The starting design is an antibody Fv set against the strands and loops of phosphohexomutase from Liquorilactobacillus vini DSM 20605. All structures and binding verdicts here come from computation, not measurement.

Target: MHLQQSIDVTAVPFKEPVLKIKTQKVGESTITTLVEPPISPYFSVYKWDVAGELSLTRGQRSYVLASVIAGSGSLEVDGKVYDIKKGTNFILPHDIKEWTLTGNLSLVASNPAES

Starting design: VH: QVQLVQSGAEVKKPGSSVKVSCKASGGSLRNFGLSWVRQAPGQGLEWMGWILLKYDVANYAQKFQGRVIITADESSNTAYMELNSLKSEDTAVYYCAKAGGYSNSESYYNRSGALEIWGQGTMVTVSS VL: DIVLTQTPLSLPVSLGDQASISCRSSQSNEDGQIATYRHWYLQKPGQSPKLLIYKVSNRASGVPDRFSGSGSGTDFTLKISRVEAEDLGVYFCSQSLGASSITFGAGTKLELK

Co-folded model of the target and the binder:
Amino acid sequence: MHLQQSIDVTAVPFKEPVLKIKTQKVGESTITTLVEPPISPYFSVYKWDVAGELSLTRGQRSYVLASVIAGSGSLEVDGKVYDIKKGTNFILPHDIKEWTLTGNLSLVASNPAES
Amino acid sequence: QVQLVQSGAEVKKPGSSVKVSCKASGGSLRNFGLSWVRQAPGQGLEWMGWILLKYDVANYAQKFQGRVIITADESSNTAYMELNSLKSEDTAVYYCAKAGGYSNSESYYNRSGALEIWGQGTMVTVSS
Amino acid sequence: DIVLTQTPLSLPVSLGDQASISCRSSQSNEDGQIATYRHWYLQKPGQSPKLLIYKVSNRASGVPDRFSGSGSGTDFTLKISRVEAEDLGVYFCSQSLGASSITFGAGTKLELK
């Protein structure tokens, strides 16, 4: 048996949060930060728009999850090249320090908050 | 080993266009990135743009956007750089240069922007 | 825009000397997401540029071990332990954001005193 509490929807005025979308251009490619602390203390979400080539590093993140949402291209990790396309999902675990995306494609990527 | 051989020197008038060719041998243009770099007399190196034929990608440095067109013909294994609306400041040696491979069969300076193999250069002189 | 500042711009040497050339990037590779790569080229008189060092410290194929590279943060350095006549020419540092957006330093002319 589990308890399920109803979501209490009241006539209290809602204050919509102001989302701060940050975009960084890297050559012709862009990195857009969609969600990060403090908006979510548990994870970050990015959009990677690859126009030719985008080379990234893990930095301080523990792992990265990525999904190709448009287009096609390749992923290079540790000298190995993988073809990727819309619908491809992959994980970049802790021991992968850098990777390169090549082609014309868009991805949504996420990582957990630091532990 | 890949080799890059470029077309011969050209003399052009202001306002015209030039198209420099770069023929690859010892490897397919489809399998590596190819950059174009120029050097005005007595000056440093200036990256113009690149092509990666495998993914139909061509990107240009902001300075040249709208004036440069980089293309490739896989059947002849030849790349081209066309520069339009020439000015005297475009007088330079133009190089094609191979970046690393985009397949598992290429050894790997690649994706680092290292230009490992260069053509011999093509002198383009723009004068009236 | 990324700027690479090379020092010195001219480096007079005697054969057998040690030589050191520095490059400073206006962009750090420590921003946490963007992979930035740094390289060294030599252009001998009348020749095309030739890759010497890629990714800061790796010698390209056929490059003698008297050439070494090092660096951290925004700074990277090329050293020649014992200059030989075939080492004379212009040295360019370079930075890329991945394979594209390539920037070159202004060059350092290594020449005899």
């Amino acid at each position: 048996m589990h308890l399920q509490q109803s979501i209490d929807v009241t006539a209290v005025p809602f204050k919509e949060p102001v989302l701060k979308i940050k975009t960084q251009k890297v050559g012709e490619s862009t990195i857009t930060t969609l969600v990060e602390p403090p908006i979510s203390p548990y994870f970050s979400v990015y959009k990677w728009d690859v126009a030719g080539e985008l080379s990234l590093t893990r930095g301080q993140r523990s792992y990265v999850l990525a999904s190709v949402i448009a287009g096609s291209g390749s992923l290079e990790v540790d000298g190995k090249v993988y073809d990727i396309k819309k619908g491809t999902n992959f994980i970049l675990p802790h021991d992968i320090k850098e990777w390169t995306l090549t082609g014309n494609l868009s991805l949504v990527a996420s990582n957990p908050a630091e532990s | 080993q890949v080799q890059l051989v470029q077309s011969g020197a050209e003399v052009k008038k202001p306002g015209s266009s030039v198209k420099v060719s770069c023929k690859a041998s010892g490897g397919s243009l489809r399998n590596f990135g190819l950059s174009w770099v120029r050097q005005a007399p007595g000056q440093g190196l200036e990256w113009m743009g690149w092509i990666l034929l495998k993914y139909d990608v061509a990107n240009y440095a902001q300075k040249f956007q709208g004036r440069v067109i980089i293309t490739a013909d896989e059947s002849s294994n030849t790349a081209y750089m066309e520069l339009n609306s020439l000015k005297s400041e475009d007088t330079a040696v133009y190089y094609c240069a191979k970046a690393g491979g985009y397949s598992n069969s290429e050894s790997y300076y690649n994706r680092s922007g290292a230009l490992e193999i260069w053509g011999q250069g093509t002198m383009v002189t723009v004068s009236s | 825009d990324i700027v690479l500042t090379q020092t010195p711009l001219s480096l007079p040497v005697s054969l057998g000397d040690q030589a050191s050339i520095s490059c400073r990037s206006s962009q750090s590779n420590e921003d946490g997401q963007i992979a930035t790569y740094r390289h060294w080229y030599l252009q001998k008189p009348g020749q095309s540029p030739k890759l010497l060092i890629y990714k800061v410290s790796n010698r390209a194929s056929g490059v003698p071990d008297r050439f070494s590279g090092s660096g951290s943060g925004t700074d990277f350095t090329l050293k020649i332990s014992r200059v030989e006549a075939e080492d004379l020419g212009v040295y360019f540092c370079s930075q890329s954001l991945g394979a594209s957006s390539i920037t070159f330093g202004a060059g350092t002319k290594l020449e005899l005193k």

Numbering is sequential along each chain. Light-chain Q33 and A35 pair backbone to backbone with target T57 and S55, while light-chain I34 and L97 rest on target V26. Heavy-chain W50, Y55 and V57 cover a patch around target G52 and T102. Each mutant is compared with the template, the best design so far.

Problem. Heavy-chain V57 packs against target G52 and G103, Y102 against T102, and R111 against E76 and T100. Light-chain L97 touches target V26. What follows from heavy-chain V57I, Y102T and R111L with light-chain L97F?

Solution. Predicted binding is about the same, and the template stays. Heavy-chain T102 makes no steady contact, but I57 keeps target G52, L111 keeps target T100, and light-chain F97 keeps target V26. The surviving packing may suffice.

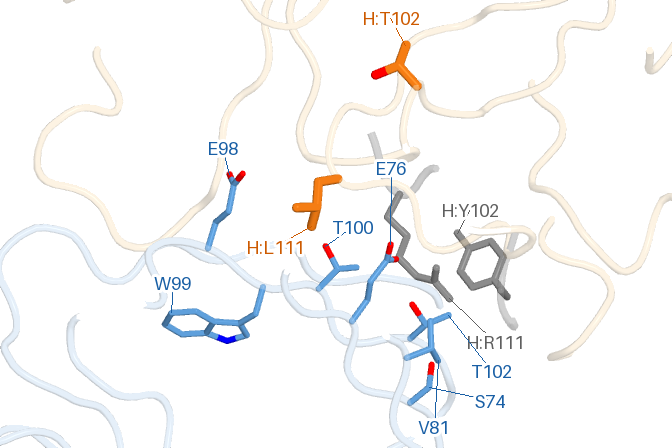
Heavy-chain R111L and Y102T near target E76, T100 and T102, with old side chains gray, new ones orange and target residues blue. Throughout, dashed lines are the polar contacts of just the one model drawn; the text goes by what most predictions agree on, which may be fewer bonds.

Problem. Heavy-chain Y55 hydrogen-bonds to target S74 and packs around T102, which heavy-chain Y102 also touches. Heavy-chain A58 and S112 lack steady contacts. How do Y55F, A58T, Y102R and S112D in this chain fare?

Solution. The mutant is predicted to bind better and becomes the template. Heavy-chain F55 packs on target S74 and T102 without a hydroxyl, T58 grazes target E28, and R102 and D112 make no steady contact. Elsewhere, heavy-chain N59 and Y60 gain hydrogen bonds to target A51 and E28, and light-chain D31 forms a salt bridge with target K22. These may explain the gain, though no substitution can be credited alone.

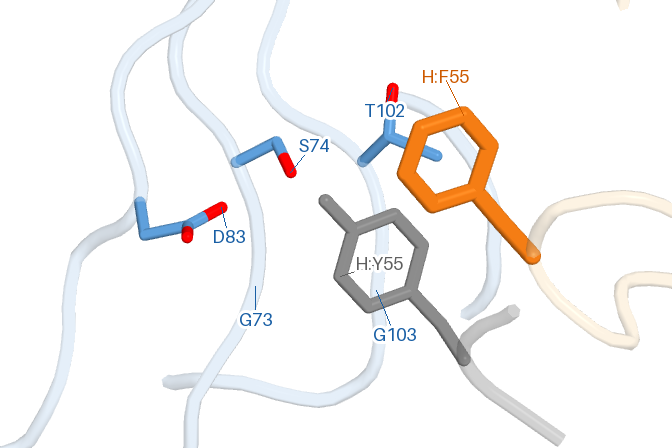
Heavy-chain Y55F beside target S74, T102 and G103.

Problem. Heavy-chain R111 now forms a salt bridge with target E98, which light-chain Y37 hydrogen-bonds. Heavy-chain E106 grazes target V81, and light-chain G98 target E53 and S55. What about heavy-chain E106N and R111P with light-chain Y37D and G98Y?

Solution. Predicted binding is far weaker, with no reliable placement. Target E98 would lose two partners and face a like charge, while tyrosine may not fit where glycine sat.

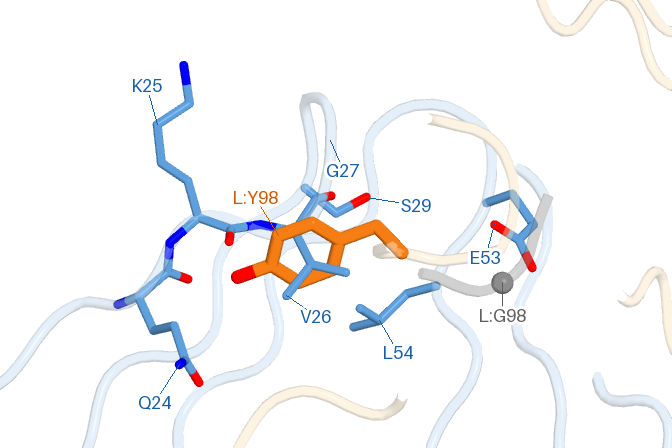
Light-chain G98Y overlaid on the template's pose, near target V26, E53 and L54.

Problem. Light-chain Q33 packs against target I31 and Y46. Heavy-chain F55 rests on target S74 and T102, R111 pairs with target E98, and D112 has no steady partner. What do heavy-chain F55Y, R111H and D112S with light-chain Q33L do?

Solution. Together they are expected to hurt. Light-chain L33 keeps only its backbone bond to target T57. Heavy-chain Y55 packs more widely, and H111 hydrogen-bonds to target E53 and E76, but the salt bridges to target E98 and K22 vanish. The gains apparently fail to cover the losses.

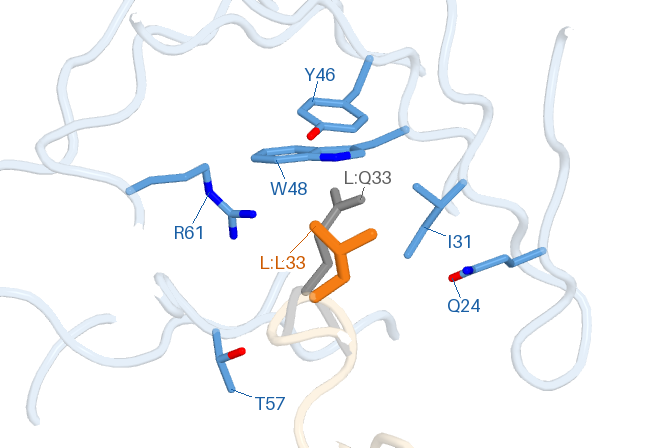
Light-chain Q33L near target I31, Y46 and T57.

Problem. Light-chain I34 lies on target Q24 and V26, and S101 brushes target G27. Suppose light-chain I34H and S101H join heavy-chain F55Q and R111N, which alter contacts with target S74 and E98. What changes?

Solution. Predicted binding barely moves, so the template stands. Heavy-chain Q55 and N111 hydrogen-bond to target S74 and T100 respectively. Light-chain H34 keeps target V26, and H101 bonds to target E28. New polar contacts plausibly offset the lost salt bridges.

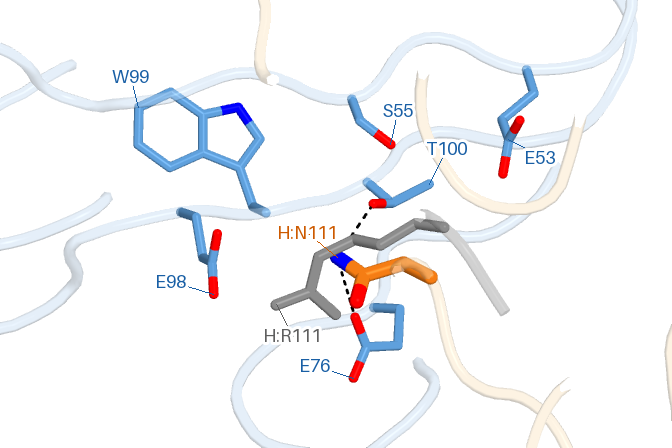
Heavy-chain R111N near target E76, E98 and T100.

Problem. Light-chain A35 pairs with the backbone of target S55, and S101 skims target G27. Heavy-chain R111 meets target E98, while S105 has no steady contact. How do heavy-chain S105V and R111I with light-chain A35P and S101I compare?

Solution. The mutant is predicted to bind much worse and finds no trustworthy pose. Proline lacks a backbone NH and restricts the loop, so it may disrupt the pairing with target S55.

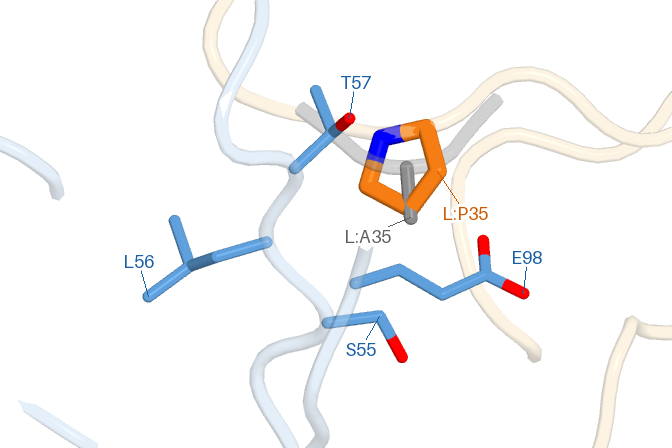
Light-chain A35P beside target S55, L56 and T57.

Problem. Light-chain S100 hydrogen-bonds to target E53, and A35 packs on target S55 and L56. What if light-chain A35G and S100L accompany heavy-chain E106G and R111L, at positions facing target V81 and E98?

Solution. The result is far inferior by the score, and its placement is uncertain. The glycines may loosen both loops, and light-chain position 35 loses its methyl group for packing.

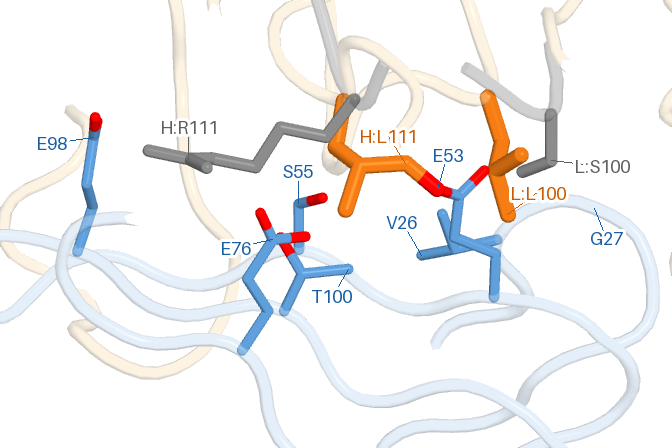
Heavy-chain R111L and light-chain S100L near target V26, E53 and E98.

Problem. Heavy-chain Y109 lightly touches target E76 and T100. Light-chain D31 pairs with target K22, A35 with S55, and L97 packs on V26. What comes of heavy-chain Y109L with light-chain D31E, A35I and L97R?

Solution. Predicted binding is weaker. Heavy-chain L109 makes a backbone bond to target E76, and light-chain R97 keeps target V26, but light-chain E31 loses the salt bridge. Light-chain I35 packs more widely, yet the backbone bonds from it and light-chain G32 to target S55 and T57 disappear. Branching may prevent close strand pairing.

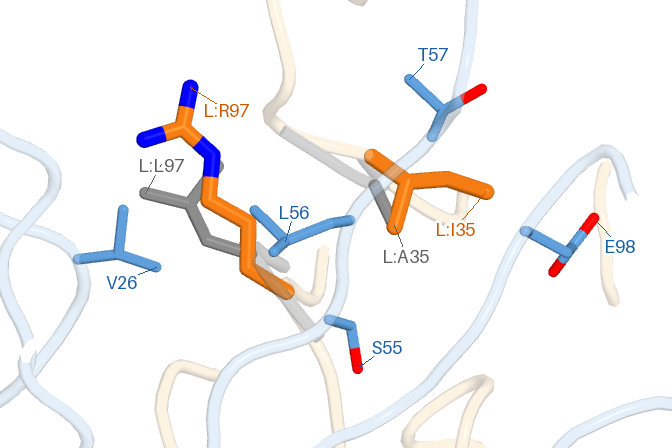
Light-chain A35I and L97R near target V26, S55 and T57.

Problem. Consider heavy-chain S105D and R111T with light-chain D31E and L97P. The first site has no steady partner, and the others contact target E98, K22 and V26 respectively. What is the effect?

Solution. This set is expected to hurt badly, leaving no dependable pose. Both salt bridges are at risk and proline may distort the light-chain loop, but the cause is unresolved.

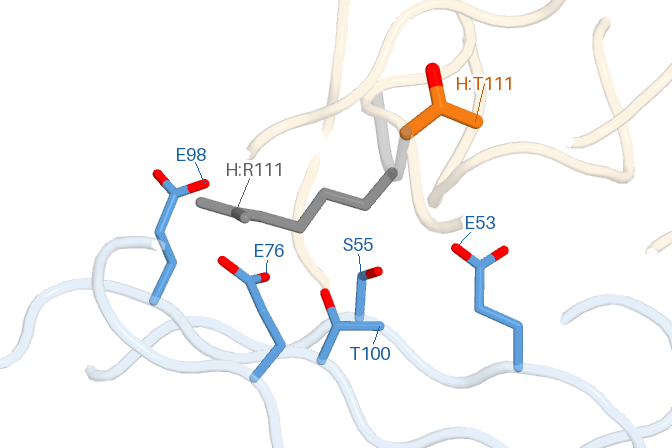
Heavy-chain R111T near target E76, E98 and T100.

Problem. Light-chain G98 skims target E53 and S55, and the A99 backbone bonds to target E53. Heavy-chain Y109 brushes target T100, while S105 has no steady contact. How do heavy-chain S105T and Y109I with light-chain G98V and A99N perform?

Solution. Predicted binding is much weaker, and the complex cannot be placed reliably. As with tyrosine earlier, light-chain position 98 may lack room for a side chain.

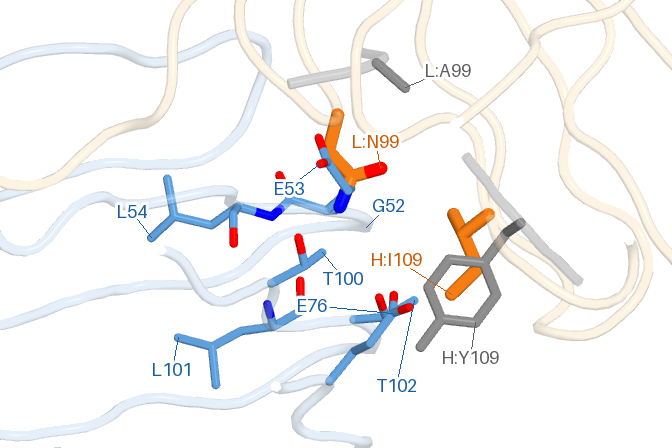
Light-chain A99N and heavy-chain Y109I overlaid on the template's pose, near target E53, E76 and T100.

Problem. Light-chain G32 and A35 make backbone bonds to target T57 and S55. What happens when light-chain G32R and A35F join heavy-chain F55Y and R111L, at sites touching target T102 and T100?

Solution. The mutant is predicted to bind far worse, without a credible pose. Both heavy-chain substitutions have appeared in well-placed mutants, so crowding of the light-chain backbone pairing is the likelier cause.

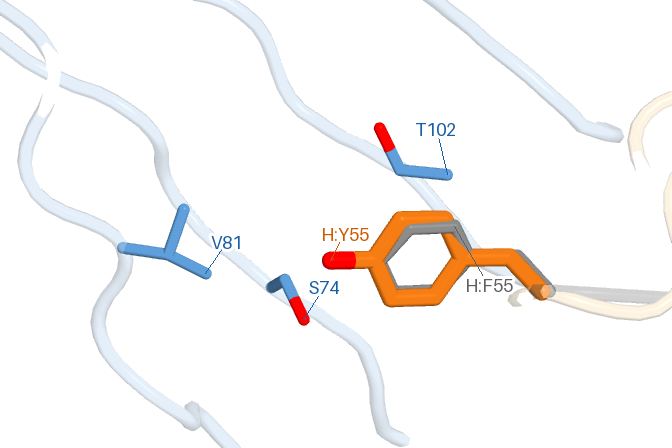
Heavy-chain F55Y overlaid on the template's pose, near target S74, V81 and T102.

Problem. Heavy-chain L52 grazes target T102. Light-chain D31, A35 and Y37 bond to target K22, S55 and E98 respectively. What about heavy-chain L52D with light-chain D31A, A35S and Y37F?

Solution. The mutant is inferior by the score. Light-chain S35 keeps the pairing and adds a hydrogen bond to the target L56 backbone. However, heavy-chain D52 and light-chain A31 lose contact, and light-chain F37 has no hydroxyl for target E98. These losses probably outweigh the gain.

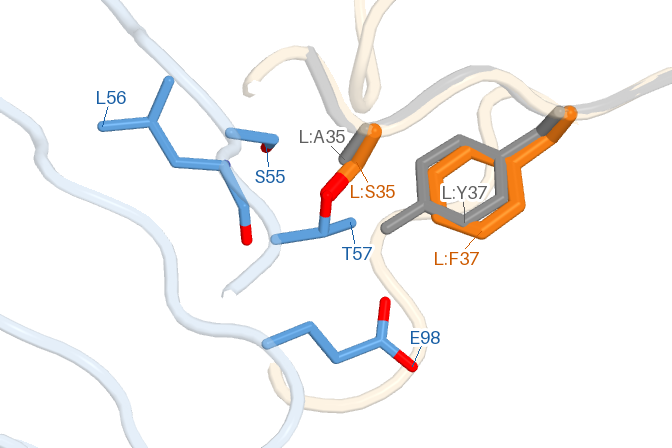
Light-chain A35S and Y37F near target S55, L56 and E98.

Problem. Heavy-chain F55 and V57 cover target T102 and G52. Light-chain Q33 and I34 cover target I31, Y46 and V26. How do heavy-chain F55I and V57P with light-chain Q33S and I34V fare?

Solution. Predicted binding is far weaker, and no convincing pose emerges. Smaller side chains may thin both patches, while proline could distort the heavy-chain loop.

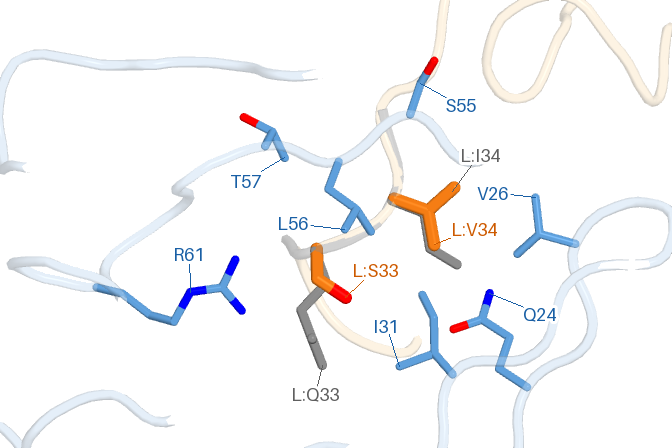
Light-chain Q33S and I34V near target V26, I31 and T57.

Problem. Heavy-chain F55 packs on target S74 and T102, and N59 hydrogen-bonds to target E28 and A51. Light-chain Y37 and S100 bond to target E98 and E53. What results from heavy-chain F55I and N59F with light-chain Y37S and S100N?

Solution. They are expected to hurt greatly. The pose shifts, and heavy-chain I55 leaves target S74. Light-chain N100 bonds to the target E53 backbone, but heavy-chain F59 only packs and light-chain S37 loses target E98. Removing polar anchors may let the binder slide.

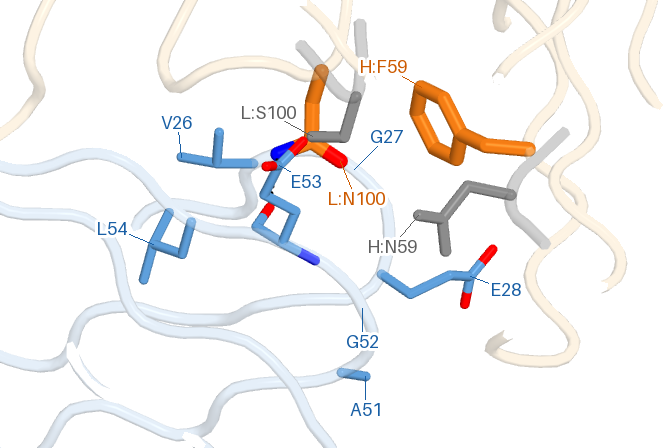
Light-chain S100N and heavy-chain N59F near target G27, E28 and E53.

Problem. Heavy-chain N104 has no steady contact, while E106 and Y109 brush target V81 and T100. Light-chain Q33 rests on target I31 and Y46. What do heavy-chain N104D, E106G and Y109G with light-chain Q33L give?

Solution. The mutant is predicted to bind much worse. Light-chain L33 keeps its packing and adds target R61, but none of the substituted heavy-chain residues holds a contact. The glycines may make their loop too flexible.

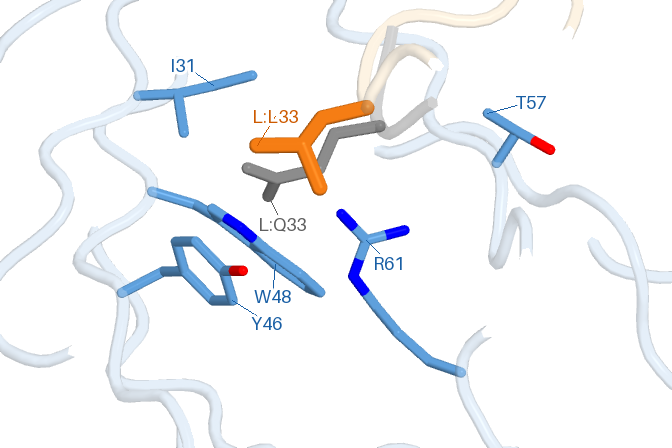
Light-chain Q33L near target I31, Y46 and R61.

Problem. Heavy-chain L52 skims target T102, and L115 has no steady partner. Light-chain Q33 packs on target I31 and Y46, and S100 bonds to target E53. What follows from heavy-chain L52N and L115F with light-chain Q33L and S100A?

Solution. Predicted binding is stronger, and this becomes the template. Light-chain L33 nestles among target I31, Y46, W48, L56 and R61, and light-chain A100 packs on target V26. Heavy-chain N52 grazes target E53, while F115 makes no steady contact. Fuller nonpolar packing probably helps, but Q33L also appeared in two inferior mutants, so any benefit seems to depend on context.

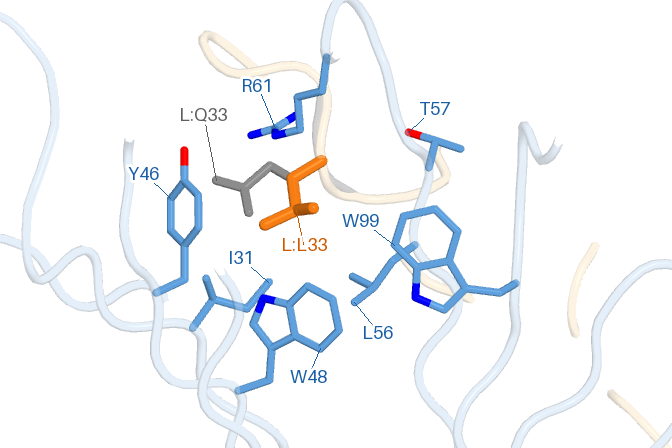
Light-chain Q33L among target I31, Y46, W48, L56 and R61.

This design is the best overall, and is predicted to bind far better than the start. It carries heavy-chain L52N, Y55F, A58T, Y102R, S112D and L115F with light-chain Q33L and S100A.

Final design: VH: QVQLVQSGAEVKKPGSSVKVSCKASGGSLRNFGLSWVRQAPGQGLEWMGWINLKFDVTNYAQKFQGRVIITADESSNTAYMELNSLKSEDTAVYYCAKAGGRSNSESYYNRDGAFEIWGQGTMVTVSS VL: DIVLTQTPLSLPVSLGDQASISCRSSQSNEDGLIATYRHWYLQKPGQSPKLLIYKVSNRASGVPDRFSGSGSGTDFTLKISRVEAEDLGVYFCSQSLGAASITFGAGTKLELK

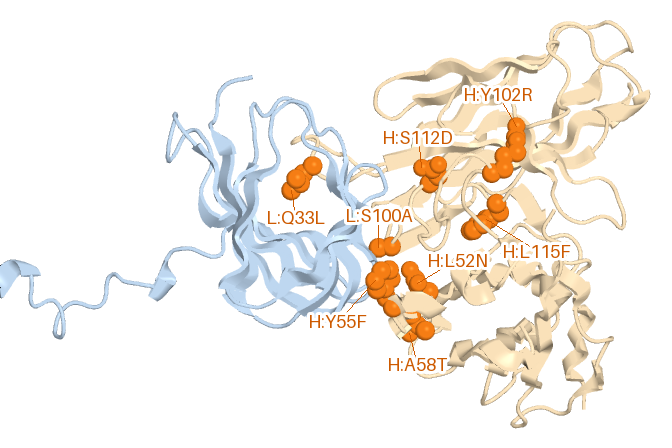
The final complex, with the target pale blue, the binder pale orange and side chains that differ from the start as orange spheres.

The predictions favor backbone pairing with target S55 and T57, supported by glycines at light-chain 32 and 98 and alanine at light-chain 35. Beside it, they favor nonpolar side chains at light-chain 33, 34, 97 and 100, covering target V26 and the pocket around I31, Y46 and W48. Polar anchors come from light-chain Y37 at target E98 and heavy-chain N59 at the target A51 and E53 backbone. Heavy-chain F55 and Y109 lay rings against target T102 and T100. Heavy-chain R111 ends up paired with target E76, although leucine and asparagine there appeared in mutants with little predicted change.

Since substitutions always came in groups, the cautions are inferences. The predictions argue against prolines in the contact loops, bulk at light-chain 32, 35 or 98, new glycines in the long heavy-chain loop, and removing the hydrogen bond from light-chain Y37.